Student: The target is a bacterial AAA+ ATPase domain-containing protein, and the binder is a nanobody.

Target sequence: MRCNGTAPITLAFAHLNLRFNPFGELDPQERARVAVLPPLEVRSGEVVQVMGEAGRGKTTHLLAWHAATPASGYEYVPEGSDRLRTRDLPTVFFADEVQRLCRRDLDRLFRSVDRLVIATHADLAPLARRPVRTLVLEGLDLDKLEGIVSRRIEAARRGAGPVPSLSRASLAALIRRFGDDLRSLEAHLYEVFQSLEEPCDVEV

Starting nanobody: EVQLVESGGGLVQAGGSLGLSCSASGLIFRLNIMGWYRQAPGKQREFVARISVSGYPSYADTVKGRFTISRDNAKNTVYLQMNSLKPEDTAVYYCSSLEDYFILYWGQGTLVTVSS

In silico complex, binder last:
């Protein structure tokens, strides 16, 4: 409300020392290309089970590890399907949403793949009848959110000097409100930044 | 190309101290969460410490009070000061860098051996 001497319209967000709103949509490919865990080593005969709630990056991790593993296969089991589409299973295989598979296909997967990595909402280790190592993907935490927000703001920075910032208290409030629903959290910050009048510690 | 290069590893007696450092290149250091992990023979790599983009440290319970993580953004370097070392601290220590929640980089590791 105290926007005196508004900059010319050709420099949107200049009043914030930004070139654009930091919280616009990310390229979906950028979201899919990253790994959060260290490089994965799967022993002969081993199943690695990646567990976490939806949106915790299970698919992102599997795709990153698959891309780094020559001669491996990958399959995502879509909602509404209970069938494994891959017929000739390779020695190393990455299978996503495997809790959706019917028992016959799940058993085939466990029997047929030497080095198997699965992503699942449910603990399938009792059904594997072979060694299983379980990795649990942690959700969004305060440090990760701070990093995301800082990087997005700095990528939009126009020049030297102050830019809007979020305190750790504000970041904690976002986590309390949105949990690890990063998409909704970013959409909220988009609206906040659209209405900011000056570089400040952002109220959320 | 992102590179993380650890240094400062070596042999130290139990109760002693050792400082590790990690130099980073090919990334915007001040925008990355920096961390240390370790891997003892036959075990999975485990979290040791991390330091947020604003400098807020976090530690594994097993090292709290004994280890201190710090960063120097001007030098693109993260440090791990290890005090009151125990034989169970013996491991290869890996520097880590987390960019944008998802992009994780690793160093090659430096061996720390704590003898009794």
């Amino acid at each position: 409300m105290r926007c005196n001497g508004t900059a010319p319209i050709t420099l949107a967000f200049a009043h914030l020392n930004l070139r654009f709103n930091p919280f616009g949509e990310l390229d979906p490919q950028e979201r899919a290309r990253v790994a959060v865990l260290p490089p994965l080593e799967v022993r002969s005969g081993e199943v690695v089970q990646v567990m976490g709630e939806a949106g915790r990056g299970k698919t992102t991790h599997l795709l990153a590890w698959h891309a780094a593993t020559p001669a491996s296969g990958y399959e995502y089991v879509p909602e509404g399907s209970d069938r494994l589409r891959t017929r000739d299973l390779p020695t190393v295989f990455f299978a996503d949403e495997v809790q959706r598979l019917c028992r016959r296909d799940l058993d085939r997967l466990f029997r047929s793949v030497d080095r198997l990595v699965i992503a699942t909402h449910a603990d399938l280790a009792p059904l594997a009848r072979r060694p299983v190592r379980t990795l649990v993907l942690e959700g969004l935490d305060l440090d990760k959110l701070e990093g995301i927000v800082s990087r997005r703001i700095e990528a939009a920075r126009r020049g030297a000097g102050p830019v809007p910032s979020l305190s750790r208290a504000s970041l904690a409030a976002l986590i309390r409100r949105f949990g690890d629903d990063l998409r909704s959290l970013e959409a909220h910050l988009y609206e906040v930044f659209q209405s900011l009048e000056e570089p400040c510690d952002v109220e959320v | 190309e992102v590179q993380l290069v650890e240094s400062g590893g070596g042999l130290v007696q139990a109760g002693g101290s050792l400082g590790l450092s990690c130099s980073a290149s090919g990334l915007i250091f001040r925008l990355n969460i920096m961390g240390w992990y370790r891997q003892a023979p036959g075990k999975q790599r485990e979290f040791v410490a991390r330091i947020s983009v604003s400098g807020y440290p976090s530690y594994a319970d097993t090292v709290k009070g004994r280890f201190t993580i710090s960063r120097d953004n001007a030098k693109n370097t993260v440090y791990l000061q290890m005090n009151s070392l125990k034989p169970e601290d013996t491991a290869v220590y890996y520097c880590s860098s987390l960019e944008d929640y998802f992009i994780l980089y690793w160093g090659q590791g430096t061996l720390v051996t704590v003898s009794s």

Where does it sit?

Tutor: Mainly against the target's helical stretch from D143 to E154 and nearby loops. Numbering is sequential along each chain, with no antibody scheme. All structures and binding effects here are predictions, and none is measured.

Student: If the nanobody acquires R50Y in CDR2, which way does binding move?

Tutor: Sharply downward, the prediction says. R50 forms salt bridges with the target's D141 and D143, and the variant has no reliable pose. Neutral tyrosine presumably cannot replace a positive charge beside two acids. The start remains our working design, the one each step builds on.

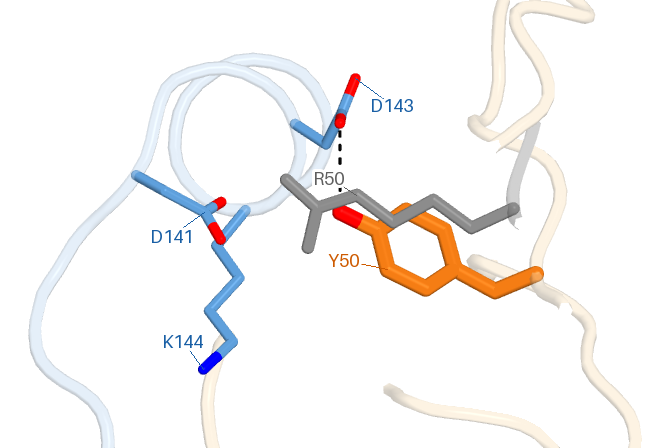
R50Y near the target's D141, D143 and K144, with the old side chain gray, the new one orange and target residues blue. Each close-up shows one of several predicted models, with close polar atoms joined by dashes; the discussion ignores those that don't recur across predictions.

Student: How would you rate L31I, in CDR1?

Tutor: Very harmful, most likely. L31 rests against the target's S150, R151 and E154, and its backbone hydrogen-bonds to R151. With isoleucine, no convincing complex emerges. Both are hydrophobic, so branching next to the backbone may spoil the fit.

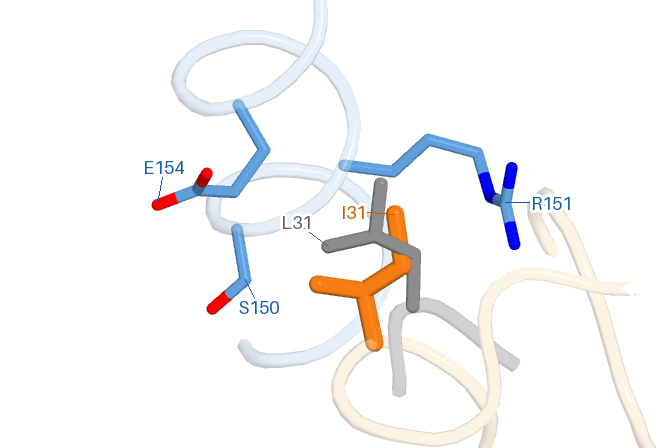
L31I beside the target's S150, R151 and E154.

Student: Does Y101L/F102Y, in CDR3, weaken or strengthen the association?

Tutor: It strengthens it in the prediction, and becomes the working design. L101 keeps tyrosine's contacts with the target's K144 and I148 but loses L140. Position 102 trades V34 and backbone hydrogen bonds with A35 and V36 for packing on the target's H61. These contacts don't explain the gain, and neither substitution can be credited alone.

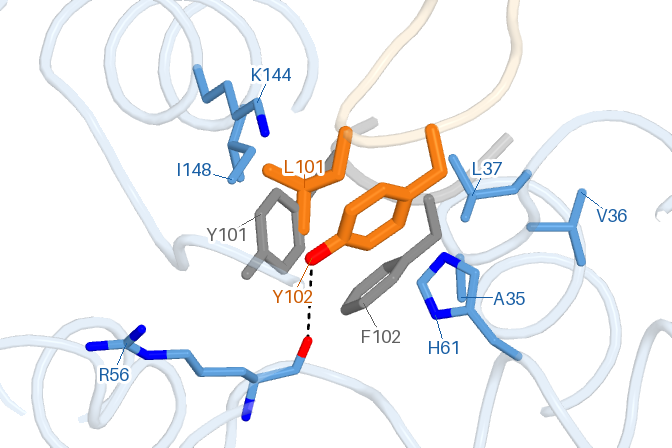
Y101L/F102Y with target residues including V36, H61, K144 and I148.

Student: Is binding diminished with L31Q/N32E?

Tutor: Yes, predicted binding falls greatly, leaving no dependable pose. Both original residues hydrogen-bond to the target's R151, L31 through its backbone. Glutamate might seem a good partner for arginine, but it changes the reach while glutamine makes leucine's packing site polar. Either could be responsible.

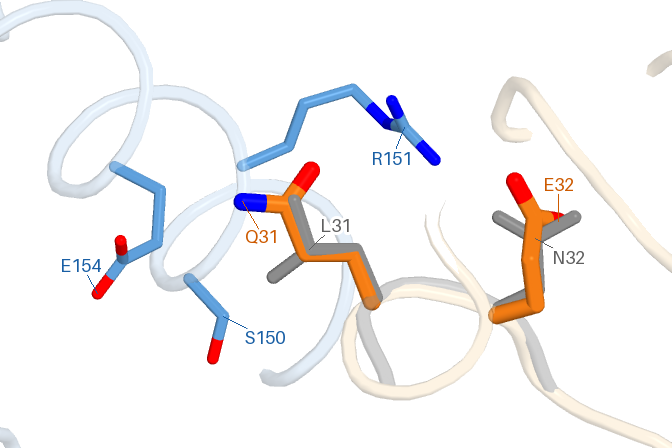
L31Q/N32E overlaid on the earlier pose, near the target's S150, R151 and E154.

Student: Does S52E/Y102R gain or lose affinity?

Tutor: It loses a great deal of predicted affinity and cannot be placed reliably. S52, in CDR2, touches the target's D143 and hydrogen-bonds to E146, so glutamate may be repelled. The pair also removes the ring lying against the target's H61.

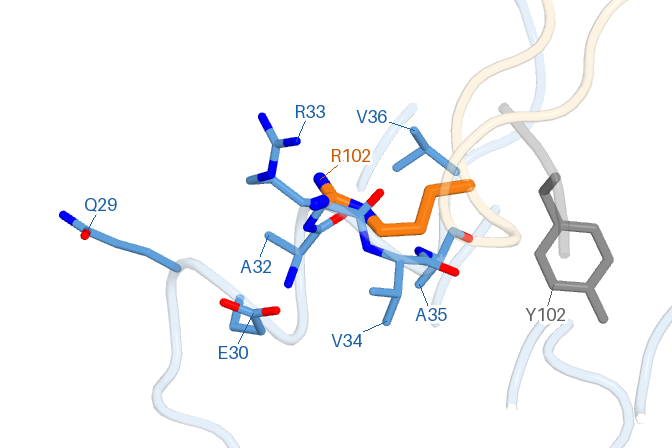
Y102R overlaid on the earlier pose, near the target's R33, V34, A35 and V36.

Student: Is Y56R, in CDR2, tolerated without loss of affinity?

Tutor: No, predicted affinity drops. Y56 lies against the target's R168, and arginine puts a like charge there. It gains a salt bridge to the target's D143, but the nanobody's R50 loses its own, so the new bridge seems merely to replace an old one.

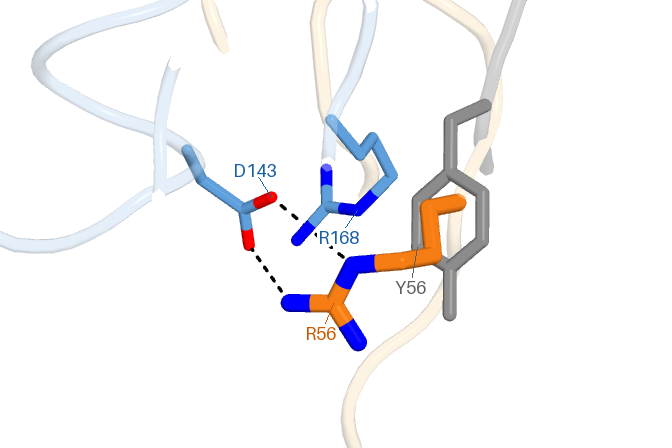
Y56R with the target's D143 and R168.

Student: Suppose the working design acquires L31N/N32T. Which way does binding go?

Tutor: Far downward, most likely, with no trustworthy pose. Asparagine offers less nonpolar surface than leucine to the target's S150, R151 and E154, and threonine may miss N32's hydrogen bond to R151. The two effects can't be separated.

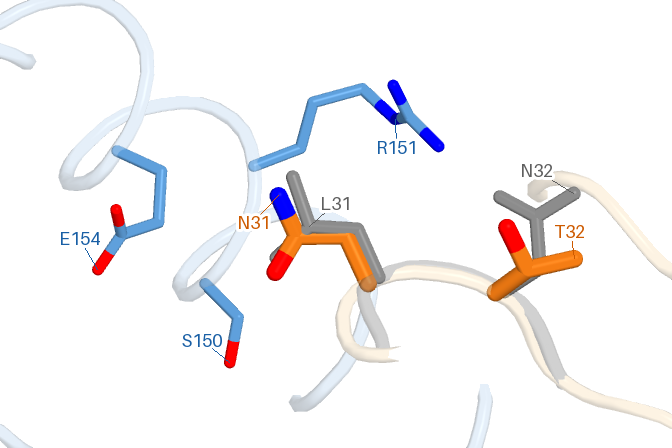
L31N/N32T overlaid on the earlier pose, beside the target's S150, R151 and E154.

Student: How do you rate S52R?

Tutor: Strongly harmful in the prediction, which finds no settled complex. A positive charge looks suitable near the target's D143 and E146, but arginine probably needs more room than serine's hydrogen-bonding site offers.

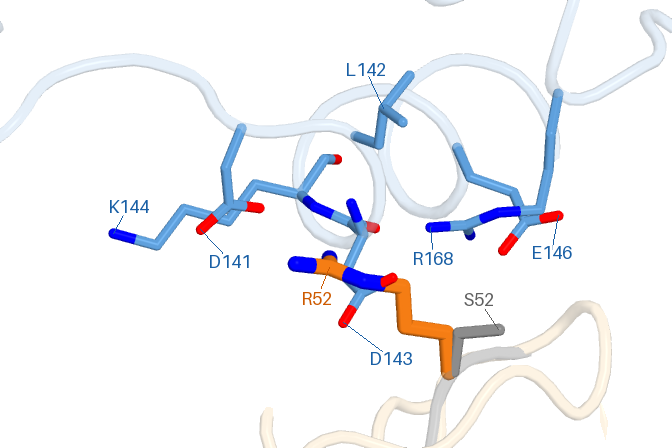
S52R overlaid on the earlier pose, near target residues including D143, E146 and R168.

Student: Does L31I/E99S weaken or strengthen the association?

Tutor: It weakens the modelled association greatly, and the pose is uncertain. Serine cannot make the salt bridges that E99, in CDR3, forms with the target's R33 and R151. But L31I does comparable damage alone, so this says little about position 99.

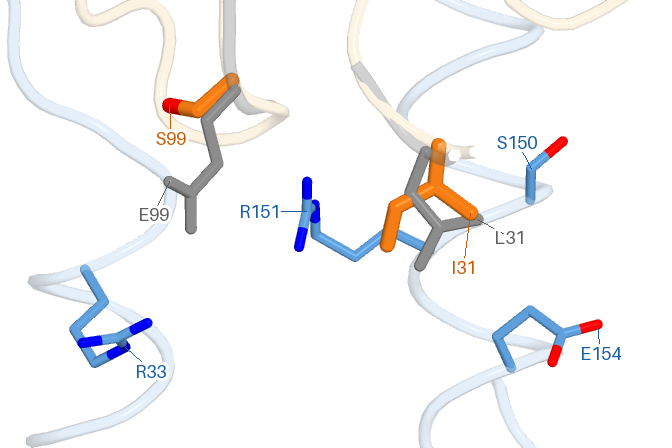
L31I/E99S overlaid on the earlier pose, with the target's R33, S150, R151 and E154.

Student: Does S52Y diminish binding?

Tutor: Yes, severely, as predicted, and no credible pose remains. Tyrosine keeps a hydroxyl but carries it on a long ring, probably too far out to repeat serine's bond with the target's E146.

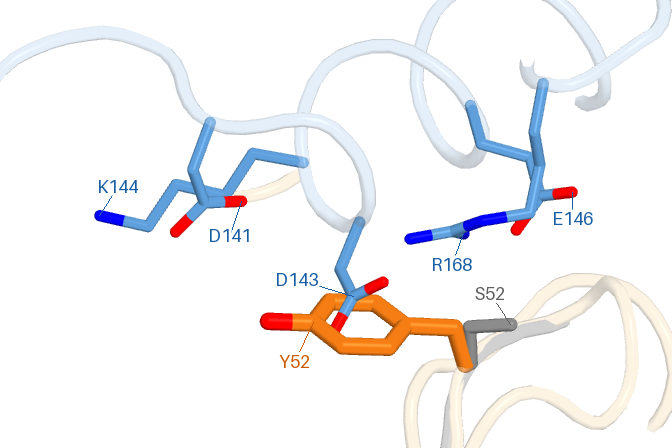
S52Y overlaid on the earlier pose, near the target's D143, K144 and E146.

Student: Tell me whether I33V, in CDR1, gains or loses affinity.

Tutor: It is expected to lose heavily. I33 touches the target's D143, and the valine variant has no secure placement. One missing carbon might loosen the packing, though that contact hardly explains so large a loss.

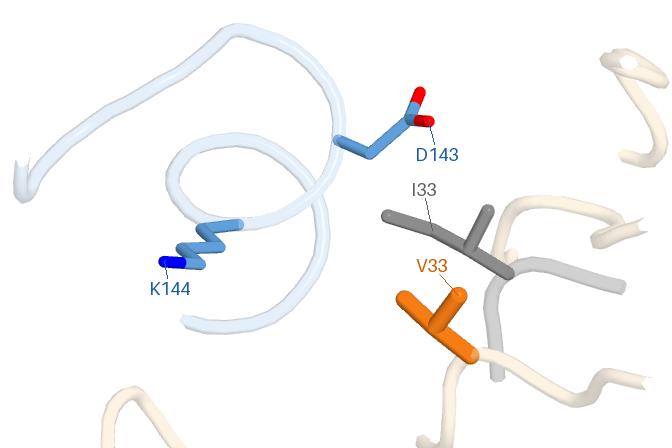
I33V beside the target's D143 and K144.

Student: Is L31R tolerated?

Tutor: No, much of the predicted affinity goes, along with any clear pose. Arginine could in principle pair with the target's E154, but it would also neighbour R151. Leucine's particular shape seems to matter here.

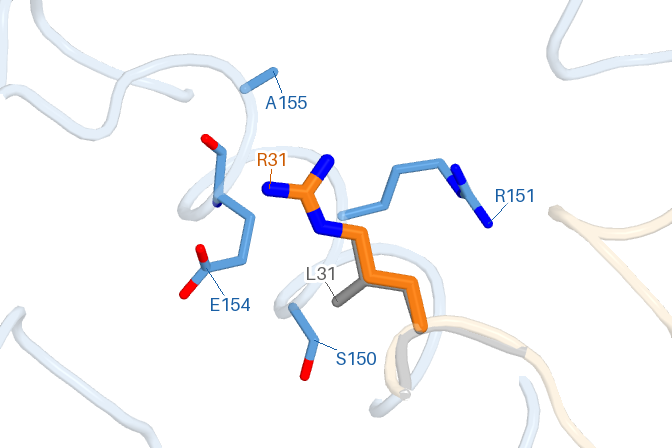
L31R overlaid on the earlier pose, with the target's S150, R151, E154 and A155.

Student: With I33N/D100W, which direction would binding take?

Tutor: Steeply downward, most likely, with no reliable complex. I33 contacts the target's D143, and D100, in CDR3, contacts R151. Lost nonpolar packing at 33 or tryptophan's bulk at 100 could each be the cause.

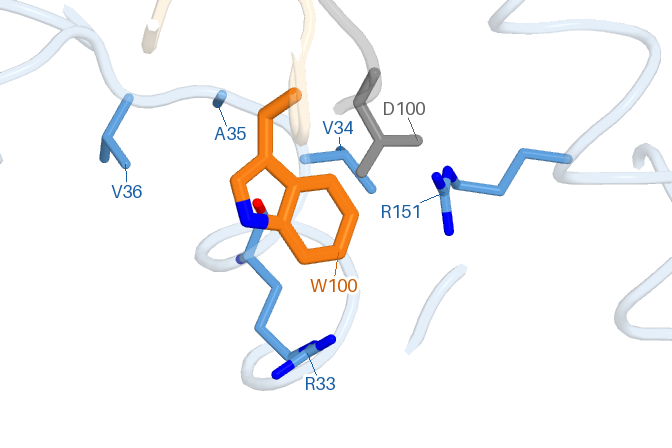
D100W overlaid on the earlier pose, near the target's R33, V36 and R151.

Student: And your rating for S52T?

Tutor: Very harmful, by prediction, and the pose is again unresolved. Threonine keeps the hydroxyl and adds only a methyl. Together with the larger replacements, this suggests very little room against the target's D143 and E146.

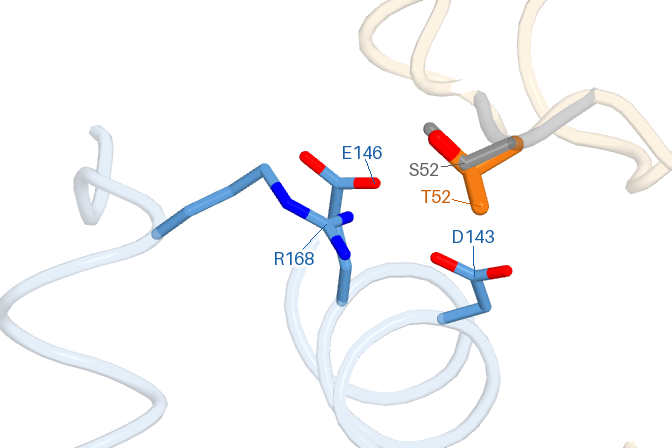
S52T overlaid on the earlier pose, with the target's D143, E146 and R168.

Student: Does Y102F/L104K, in CDR3, weaken or strengthen the association?

Tutor: It strengthens the predicted association and becomes the working design. The pose shifts. Where Y102 touches the target's H61, F102 also reaches W65, L135 and L137, a largely hydrophobic patch that plausibly suits phenylalanine. Position 104 moves from the target's P38 to L135. The start also has F102, without these contacts, so the gain may depend on the pair and the new pose.

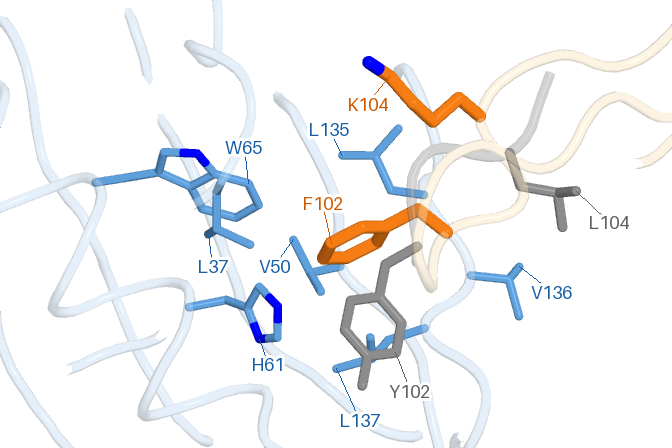
Y102F/L104K with the old binder overlaid on the new pose, near the target's H61, W65, L135 and L137.

Student: Is binding diminished by L101E?

Tutor: Yes, greatly, in the prediction. L101 now touches the target's L137, L140, K144 and I148 and makes a backbone hydrogen bond with E138. Glutamate keeps only K144 and I148. A charge probably sits poorly among these hydrophobic side chains, despite the nearby lysine.

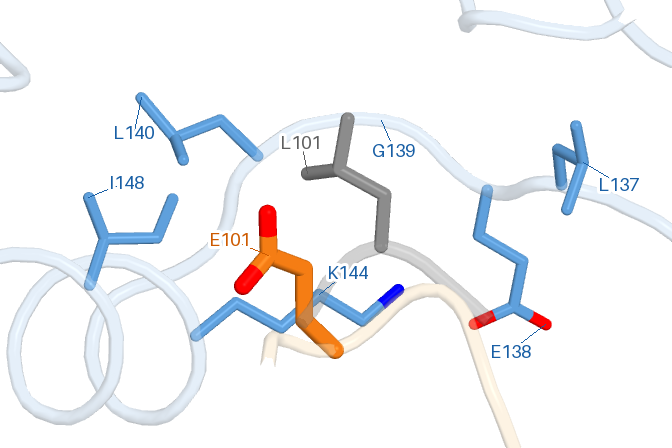
L101E with the target's L137, E138, L140, K144 and I148.

Student: Does D100G gain or lose affinity?

Tutor: It gains predicted affinity and is carried forward. D100 packs against the target's I148 and forms a salt bridge with R151, whereas glycine only grazes K144 and I148. Meanwhile the nanobody's L101 picks up the target's V36. Glycine's flexibility may let the loop settle better, outweighing the lost bridge.

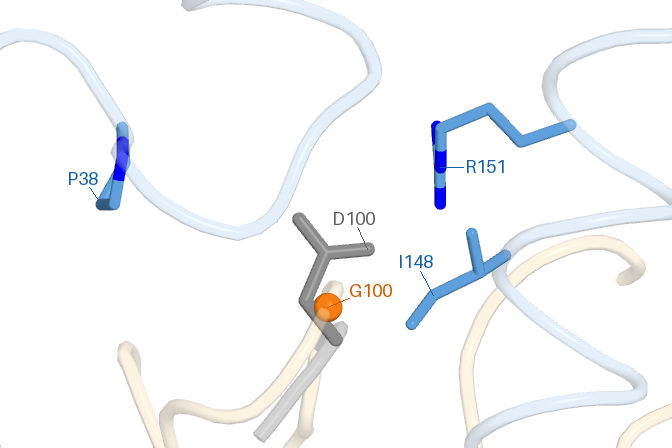
D100G with the target's P38, I148 and R151.

Student: Which design comes out best overall?

Tutor: The one with D100G/Y101L/L104K, position 102 having returned to phenylalanine. Its predicted binding is far better than the start's, with moderate confidence in the interface.

Final nanobody: EVQLVESGGGLVQAGGSLGLSCSASGLIFRLNIMGWYRQAPGKQREFVARISVSGYPSYADTVKGRFTISRDNAKNTVYLQMNSLKPEDTAVYYCSSLEGLFIKYWGQGTLVTVSS

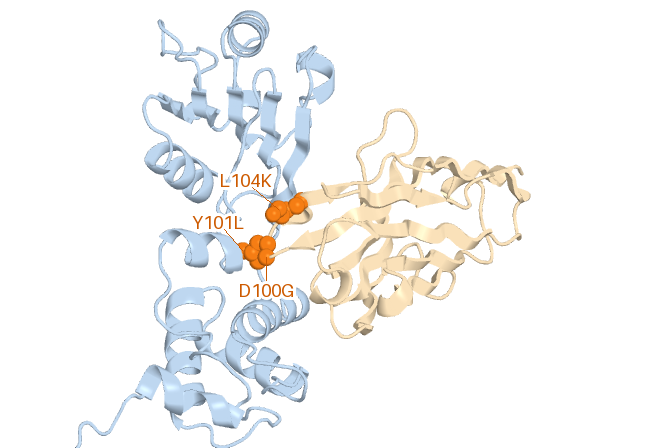
The final complex, with the target pale blue, the binder pale orange and side chains that differ from the start as orange spheres.

Student: So what does this target want from a binder?

Tutor: Along the helix, the predictions favor keeping the nanobody's leucine at 31 against the target's S150, R151 and E154, isoleucine at 33 against D143 and K144, arginine at 50 for D141 and D143, serine at 52 for E146, and tyrosine at 56 against R168. The nanobody's R30, N32, S54 and E99 also make contacts, but none is tested alone.

In CDR3, they favor glycine at 100, leucine at 101 against the target's V36, L137 and L140, and phenylalanine at 102 against H61, W65, L135 and L137. The backbones of the nanobody's L101 and I103 hydrogen-bond to the target's E138 and V136. K104 comes along in a favorable pair but has no listed contact in the final complex.

They disfavor even conservative swaps at 31, 33 and 52, losing the charge at 50, and introducing a positive charge at 56 or a negative one at 101.